Sequence changes at a heavy- and light-chain interface with dynein light chain

The site on dynein light chain sets a mixed chemical problem. Greasy side chains from its helices and strands form a patch that calls for nonpolar contact, yet acidic and basic residues lie close around it, so a binder must bury the first without mismatching the second. The binder here is an antibody Fv, with a heavy chain (HC) and a light chain (LC). Both the structures and the outcomes below are computed, from predicted complexes judged at the binding interface, and none is measured.

Target, dynein light chain: MCDRKAVIKNANMSEEMQQDWVECASQALEKYSIEKENAAHIKKEFDNKYKPTWHCIVGRNFGSSVTHETKHFNYFYLGQVAILLFKSG

Starting binder, HC then LC: VH: QVQLQQSGAELVKPGASVKLSCTPSGFTLKDLFMQWVKQRPEQGLEWIGRILAEFNTVKYDPKFQGKATITADTSSNTAYLQLSSLTSEDTAVYYCASRPLFYDEDDLDYYWGQGTTVTVSS VL: DIEMTQSPSSLGVSVGEKVTMSCKSSQNLFDSIEGKNALAWYQQKPGQSPKLLIYWASNRASGVPDRFTGTGSGTDFTLTISSVKAEDLAVYYCQQNYSSVLTFGAGTKLELK

In silico complex, binder last:
Amino acid sequence: MCDRKAVIKNANMSEEMQQDWVECASQALEKYSIEKENAAHIKKEFDNKYKPTWHCIVGRNFGSSVTHETKHFNYFYLGQVAILLFKSG
Amino acid sequence: QVQLQQSGAELVKPGASVKLSCTPSGFTLKDLFMQWVKQRPEQGLEWIGRILAEFNTVKYDPKFQGKATITADTSSNTAYLQLSSLTSEDTAVYYCASRPLFYDEDDLDYYWGQGTTVTVSS
Amino acid sequence: DIEMTQSPSSLGVSVGEKVTMSCKSSQNLFDSIEGKNALAWYQQKPGQSPKLLIYWASNRASGVPDRFTGTGSGTDFTLTISSVKAEDLAVYYCQQNYSSVLTFGAGTKLELK
């Protein structure tokens, strides 16, 4: 049976938060054409709902080293584009 | 050239359900943002909702909640609009429309299907 | 829902005339991330599917002639056709994309006098 959810490469967050992330990413991709704006939207929505401070990176071919709060990390691919979202504070 | 091929016209009775299809060519459905639009005879356009097939996330206009169900089947590369409990108010042309998730900043266009006519007749 | 109000409902024109049509939203459509207003214009010719003309209030979609100009901000938007051609006879719809629930205006029909 095919899993129809987004391909989540590495997630450490609650089911509710993962679902919110999926909806939020969908809204960003519907509205904005460039990765920086997609990242800004996702970060803004998560800061509003789950309190600051969230960080989001959207792009291709990037490396990252981040420190994040437990249960507040999501990294996945949508095609060739990676989306990294985490809370650090 | 991207095309959205929609299923053929439907003549249905009140109270029935109908399922309309939209199949892109030139793109894989998972790489598309897909929306559905209703147009009653000699009336304007009404946005029904949209699906992002990769996430299987759907958003509806509240007035279509319970009337419309939008789904996607990536294995058949087809999006669907199901309409339930049909009444004469559902007689309309139904369009699918889409764009790629990622495109050049200066080159936005939406691709529209030819429309599917649904006629609800007693 | 964000309501979109278009005026006039129809407009009689001669080929070569400059025309304007109005679209007003019940809420401000300015998007701070894009720095632009989330307003689109669509053209629908008789018997055809709609076609995107303008997005982000003033950006022309691919292949749209420069006689079509979108202007406005906030809640008030205008589509201008600088010199109408016979092929421009259609219904024009505005649509907001500010909200996740998109809405269309009722349309302005452009007719030949």

Residues are numbered sequentially along each chain as shown. In the starting model, HC Phe55 lies over target Trp21, Val22, Ala25, Ser26, Leu29 and Phe76, while HC Phe102 meets target Leu29, Leu78 and Val81. The LC covers the neighboring stretch around target Lys31, Tyr32 and His41. Each variant below is built on the best design so far and compared with it.

Variant 1. Three changes are made together: HC arginine 99 to isoleucine, LC isoleucine 33 to tyrosine and LC serine 100 to asparagine. The combination is expected to weaken binding greatly, so the best design so far is unchanged. Before the changes, the side chain of HC Arg99 hydrogen-bonds to the backbone of target Leu29 and Glu30, and LC Ile33 nestles among target Tyr32, Glu37, Ala40 and His41. LC Ser100 makes only marginal contact with target Gln27. The new pose is too uncertain to read. Isoleucine cannot form the hydrogen bonds of arginine, which may contribute, but the three effects cannot be separated.

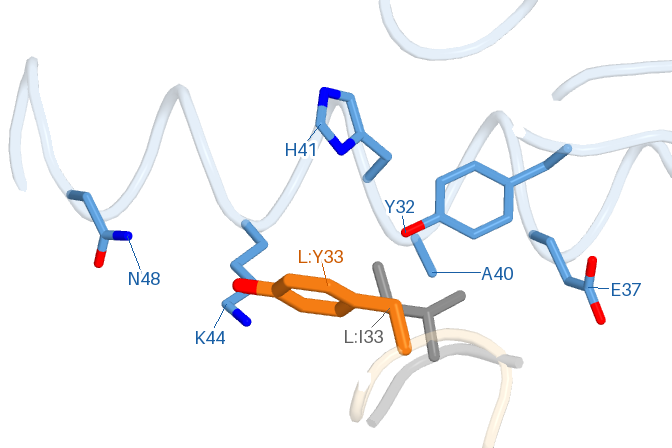
LC isoleucine 33 to tyrosine, laid onto the earlier design's pose, with the old side chain gray, the new one orange and target residues, including Tyr32, Glu37, Ala40 and His41, blue. Throughout, dashed lines are the polar contacts of just the one model drawn; the text goes by what most predictions agree on, which may be fewer bonds.

Variant 2. The change is LC tyrosine 98 to phenylalanine, in CDR-L3. The binder bearing it is predicted to stick to the target about as well as the best design so far, which is kept. In both models the backbone of LC residue 98 hydrogen-bonds to target Lys31. The change removes only the side-chain hydroxyl, and the contact that persists does not depend on it, which probably explains the small effect.

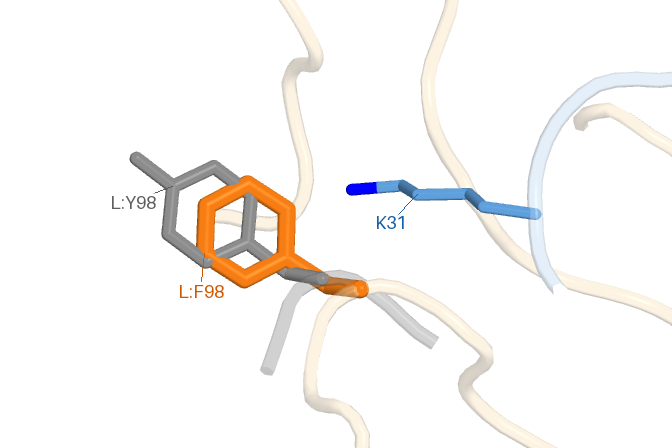
LC tyrosine 98 to phenylalanine, shown with target Lys31.

Variant 3. Three HC changes are combined: phenylalanine 33 to tryptophan, asparagine 56 to arginine and phenylalanine 102 to tyrosine. Together in the binder they are expected to lower affinity for the target, and the best design so far remains in place. HC Phe33 originally rests against target Glu30, and HC Phe102 against target Leu29, Leu78 and Val81, while HC Asn56 has no lasting contact. The variant's pose is not reliable enough to show what replaces them. Tyrosine 102 would bring a polar hydroxyl toward a nonpolar surface, a possible cost, though no single change can be blamed.

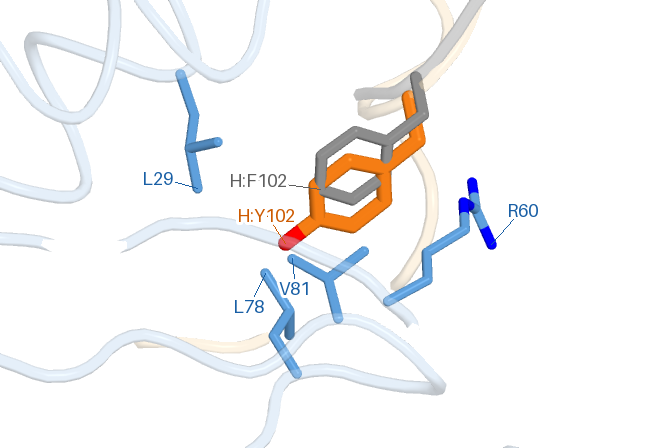
HC phenylalanine 102 to tyrosine, shown with target Leu29, Arg60, Leu78 and Val81.

Variant 4. The change is LC glutamate 34 to phenylalanine, in CDR-L1. It is expected to weaken binding, and the best design so far is not replaced. Glu34 sits near target Glu37, an unfavorable pairing of like charges. Phe34 removes that pairing and reaches target Lys31, Ser33, Glu37 and His41. Its neighbors lose ground, however: LC Asp31 gives up its hydrogen bond and its packing with target Tyr32, and LC Ile33 also leaves that tyrosine. The bulky ring may gain its own contacts at the expense of better ones beside it.

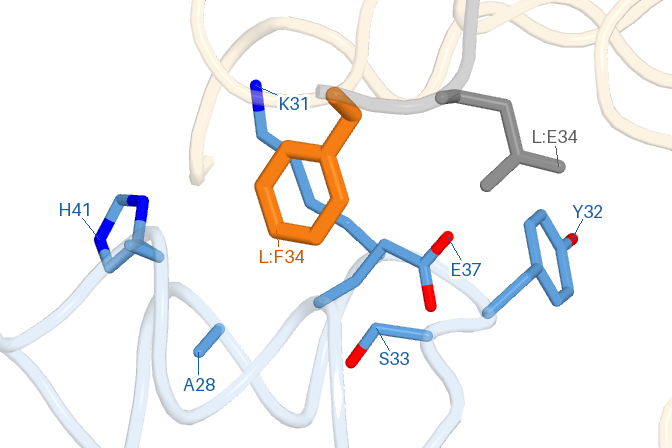
LC glutamate 34 to phenylalanine, shown with target residues including Lys31, Ser33, Glu37 and His41.

Variant 5. Three changes are made together: HC phenylalanine 55 to lysine, HC phenylalanine 102 to glutamine and LC aspartate 31 to glutamine. The binder bearing them is predicted to stick to the target far worse than the best design so far, which stands. The two phenylalanines cover much of the target's greasy patch, and LC Asp31 pairs with target Lys31 through a salt bridge and also engages target Tyr32. No trustworthy pose emerges for the variant. Putting polar side chains on a nonpolar patch and removing an acid that faces a lysine are both plausible costs, but their shares are unknown.

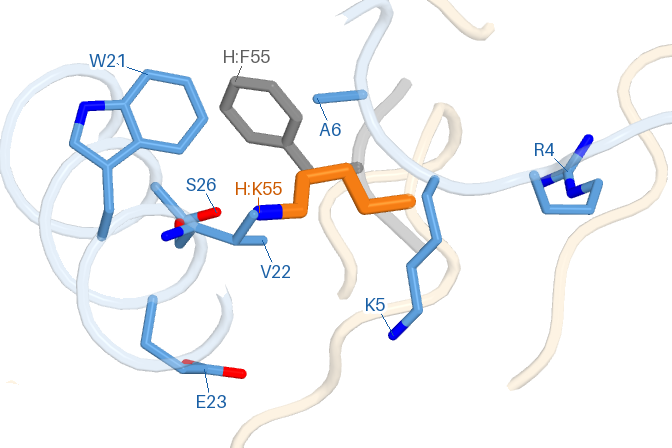
HC phenylalanine 55 to lysine, laid onto the earlier design's pose, with target residues including Trp21, Val22 and Ser26.

Variant 6. Three HC changes are combined: phenylalanine 33 to glutamate, phenylalanine 55 to serine and tyrosine 103 to asparagine. Together in the binder they are expected to lower affinity for the target sharply, and the best design so far is retained. HC Phe33 lies against target Glu30, HC Phe55 spans the patch around target Trp21 and Leu29, and HC Tyr103 touches target Ser33. The model gives no dependable new contacts. Serine offers far less nonpolar surface than phenylalanine, and glutamate 33 would face an acid, so either could contribute.

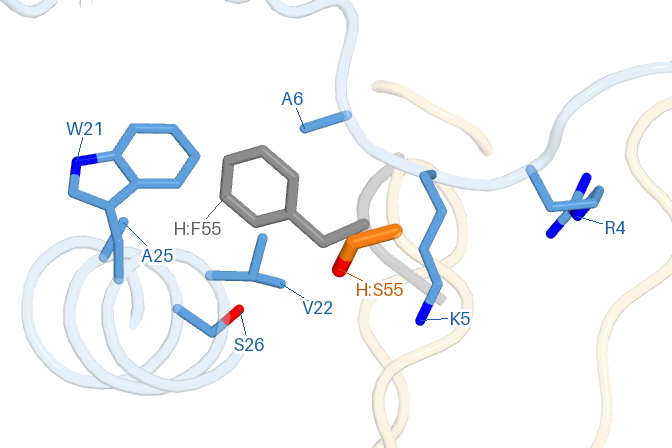
HC phenylalanine 55 to serine, laid onto the earlier design's pose, with target residues including Trp21, Val22, Ala25 and Ser26.

Variant 7. The change is LC leucine 102 to arginine, in CDR-L3. It is expected to improve binding, and this variant becomes the best design so far. Leu102 only grazes target Glu30, whereas Arg102 lies against that residue and forms a salt bridge with it. Elsewhere, HC Phe33 gains target Ser26, while HC Phe55 loses Ala25 and Ser26. The likeliest reason for the gain is opposite charge: a basic side chain now answers an acid that leucine could not.

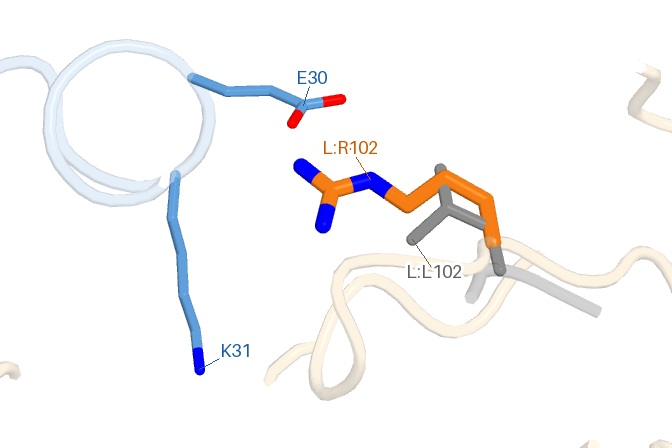
LC leucine 102 to arginine, shown with target Glu30 and Lys31.

Variant 8. The change is HC glutamate 54 to leucine, in CDR-H2. The binder bearing it is predicted to stick to the target worse than the best design so far, which is kept. Glu54 touches target Leu78, and Leu54 touches both Phe76 and Leu78, so the local contact looks better matched. The pose shifts, though: HC Phe33 loses target Ser26 and Leu29, and HC Arg50 loses its salt bridge with target Glu23. Those losses may offset the local gain, but the contacts do not settle the matter.

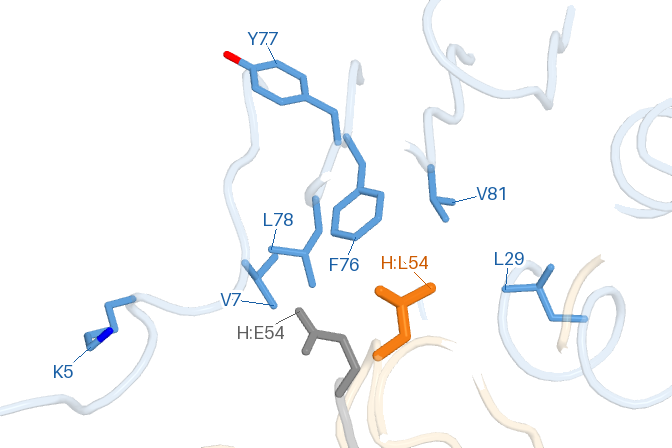
HC glutamate 54 to leucine, shown with target residues including Leu29, Phe76, Leu78 and Val81.

Variant 9. The change is HC aspartate 106 to glutamate, in CDR-H3. In the binder it is expected to leave affinity for the target essentially intact, and the best design so far is not replaced. Asp106 lies at the edge of the interface, in slight contact with target Ser33, and Glu106 makes no lasting contact. The charge is the same and little was at stake here, which fits the absence of a clear effect.

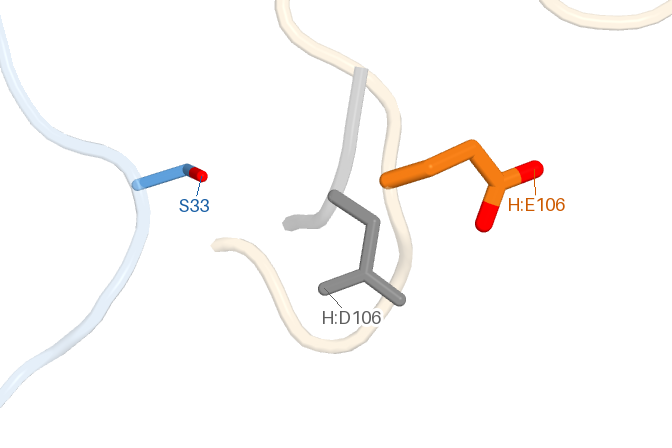
HC aspartate 106 to glutamate, shown with target Ser33.

Variant 10. Three changes are made together: HC glutamate 54 to leucine, HC tyrosine 103 to threonine and LC tyrosine 98 to glutamate. The combination is expected to improve binding, and it becomes the best design so far. Leu54 now reaches target Phe76, Leu78 and Val81. HC Tyr103 had no lasting contact in the preceding best model, while Thr103 hydrogen-bonds to target Ser33, including backbone to backbone. LC Glu98 keeps the backbone hydrogen bond to target Lys31 and adds a salt bridge. HC Arg50 again loses target Glu23. Since leucine 54 alone is predicted to do worse on the same background, the gain probably depends on one or both of the other changes.

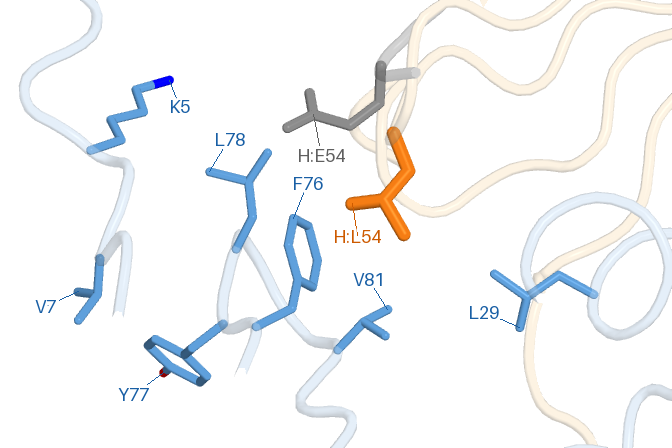
HC glutamate 54 to leucine within the combined variant, shown with target residues including Phe76, Leu78 and Val81.

Variant 11. The change is HC arginine 99 to isoleucine, in CDR-H3. The binder bearing it is predicted to stick to the target far worse than the best design so far, which stands. The side chain of Arg99 hydrogen-bonds to the backbone of target Leu29 and Glu30 and rests against Ser33. The pose with Ile99 is too uncertain to interpret. Isoleucine cannot make those hydrogen bonds, and here, with no other change present, that loss is the simplest explanation.

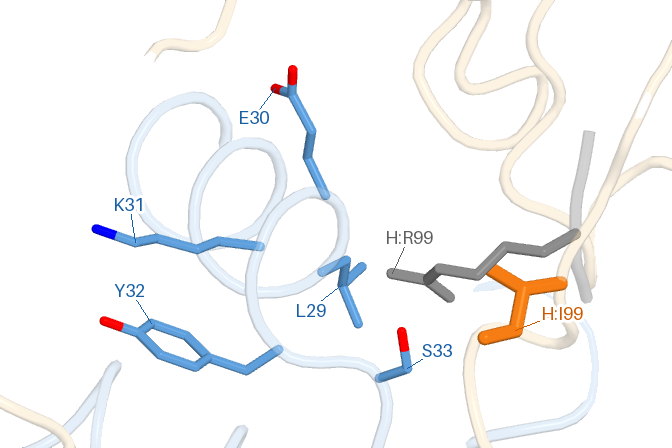
HC arginine 99 to isoleucine, shown with target Leu29, Glu30, Lys31, Tyr32 and Ser33.

Variant 12. The change is HC aspartate 31 to glutamate, in CDR-H1. In the binder it is expected to lower affinity for the target, and the best design so far is retained. Asp31 touches target Gln80, whereas Glu31 moves to target Lys5 and forms a salt bridge. That local gain does not explain the outcome. Meanwhile HC Leu52 and HC Phe55 lose target Leu29, and HC Leu54 loses Val81, so weaker nonpolar contact may be the cost.

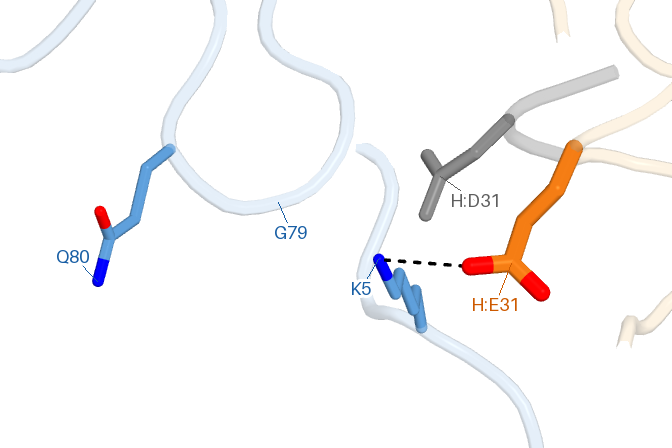
HC aspartate 31 to glutamate, shown with target Lys5, Gly79 and Gln80.

Variant 13. The change is LC isoleucine 33 to glutamate, in CDR-L1. It is expected to weaken binding greatly, and the best design so far is unchanged. Ile33 fits against target Tyr32, Glu37, Ala40 and His41. Glu33 gains a hydrogen bond to Tyr32 and keeps contact with it and His41, but loses Glu37 and Ala40. An acid is a poor replacement for a nonpolar side chain next to target Glu37, which probably contributes.

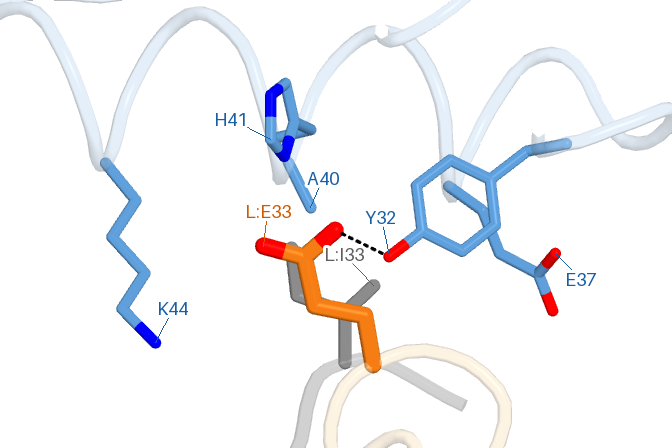
LC isoleucine 33 to glutamate, shown with target Tyr32, Glu37, Ala40, His41 and Lys44.

Variant 14. The change is HC phenylalanine 33 to aspartate, in CDR-H1. The binder bearing it is predicted to stick to the target far worse than the best design so far, which is kept. Phe33 lies against target Glu30, and Asp33 keeps only a trace of that contact. HC Lys59 also loses its salt bridge with target Glu23. Placing a negative charge near Glu30 in place of an aromatic ring is the likely problem.

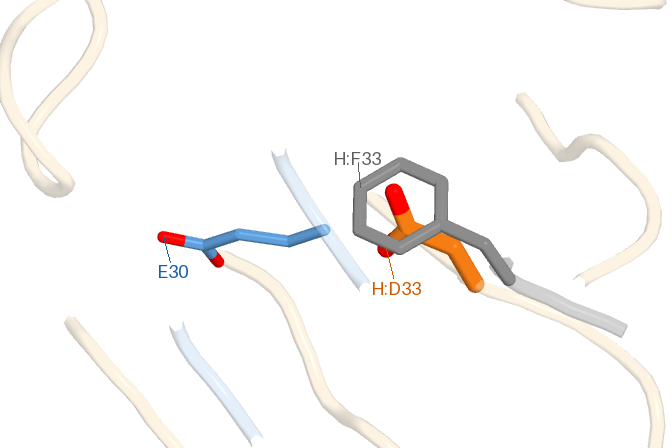
HC phenylalanine 33 to aspartate, shown with target Glu30.

Variant 15. The change is LC serine 32 to arginine, in CDR-L1. In the binder it is expected to lower affinity for the target, and the best design so far remains in place. Ser32 hydrogen-bonds to target Lys44, and Arg32 finds no lasting contact. Arginine and lysine carry the same charge, so repulsion may keep the new side chain from replacing what serine provided.

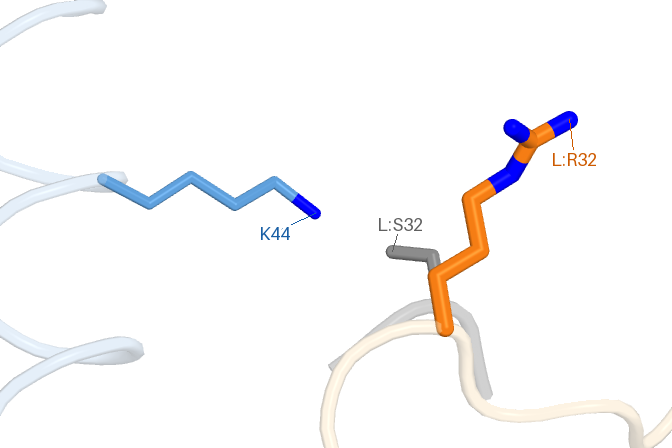
LC serine 32 to arginine, shown with target Lys44.

Variant 16. The change is HC phenylalanine 55 to leucine, in CDR-H2. It is expected to improve binding, and this variant becomes the best design so far. Phe55 covers target Trp21, Val22, Ala25, Leu29 and Phe76. Leu55 keeps all of these but Val22 and adds Ser26, while HC Leu101 loses Leu29. Leucine remains nonpolar, so the patch stays covered, and its smaller side chain may fit better, though the contact changes are modest.

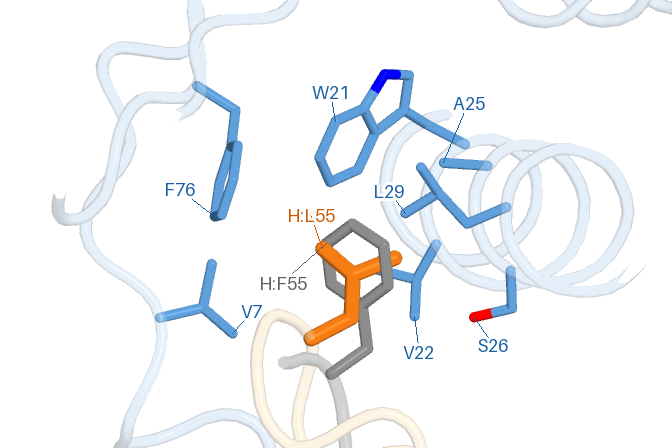
HC phenylalanine 55 to leucine, shown with target residues including Trp21, Val22, Ala25, Ser26, Leu29 and Phe76.

Variant 17. The change is LC asparagine 97 to threonine, in CDR-L3. The binder bearing it is predicted to stick to the target worse than the best design so far, which stands. Both side chains make only slight contact with target Lys31. HC Arg99 loses target Ser33 and HC Thr57 gains Ser26, but these small shifts do not clearly explain the result.

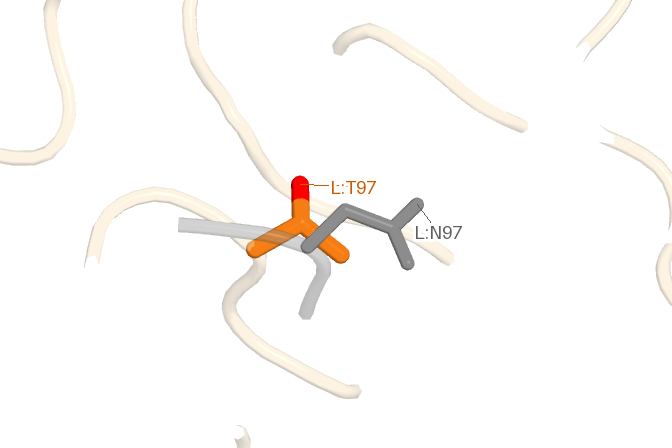
LC asparagine 97 to threonine, with no target residue close enough to be drawn.

The overall best design is therefore variant 16, which carries HC Leu54, Leu55 and Thr103 with LC Glu98 and Arg102. It is predicted to bind far better than the starting binder.

Final binder, HC then LC: VH: QVQLQQSGAELVKPGASVKLSCTPSGFTLKDLFMQWVKQRPEQGLEWIGRILALLNTVKYDPKFQGKATITADTSSNTAYLQLSSLTSEDTAVYYCASRPLFTDEDDLDYYWGQGTTVTVSS VL: DIEMTQSPSSLGVSVGEKVTMSCKSSQNLFDSIEGKNALAWYQQKPGQSPKLLIYWASNRASGVPDRFTGTGSGTDFTLTISSVKAEDLAVYYCQQNESSVRTFGAGTKLELK

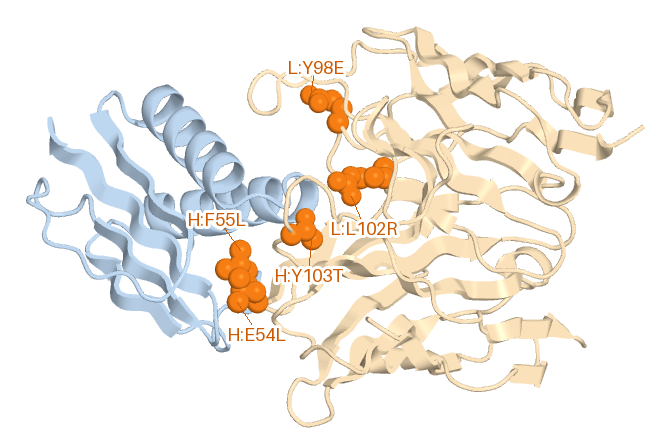
The whole final complex, with the target pale blue, the binder pale orange and the side chains that differ from the start as orange spheres.

What this target wants from a binder, as far as the predictions favor, is nonpolar cover over its greasy patch and opposite charge at its edges. HC positions 52, 54, 55 and 102 carry the patch, facing target Trp21, Ala25, Leu29, Phe76, Leu78 and Val81. Leucine is favored at HC 55; lysine and serine there appear only in poor combinations, so their own cost is unproven. Leucine at HC 54 is favored only alongside Thr103 and LC Glu98. At HC 102, phenylalanine is the safer choice, since tyrosine and glutamine were each tried only with other changes.

HC Arg99 should stay, because its side chain holds the target backbone at Leu29 and Glu30. Target Glu30 also suits a basic partner, as at LC Arg102, and target Lys31 suits acids, as at LC Asp31 and Glu98, although the benefit of Glu98 is not isolated. LC Ile33 should stay nonpolar, and LC Ser32 should stay small and polar beside target Lys44.

The changes to avoid are acids at HC 33, near target Glu30, and at LC 33, near target Glu37, and arginine at LC 32. A new contact is not enough by itself: HC Glu31 gains a salt bridge and LC Phe34 gains several neighbors, yet both are predicted to bind worse.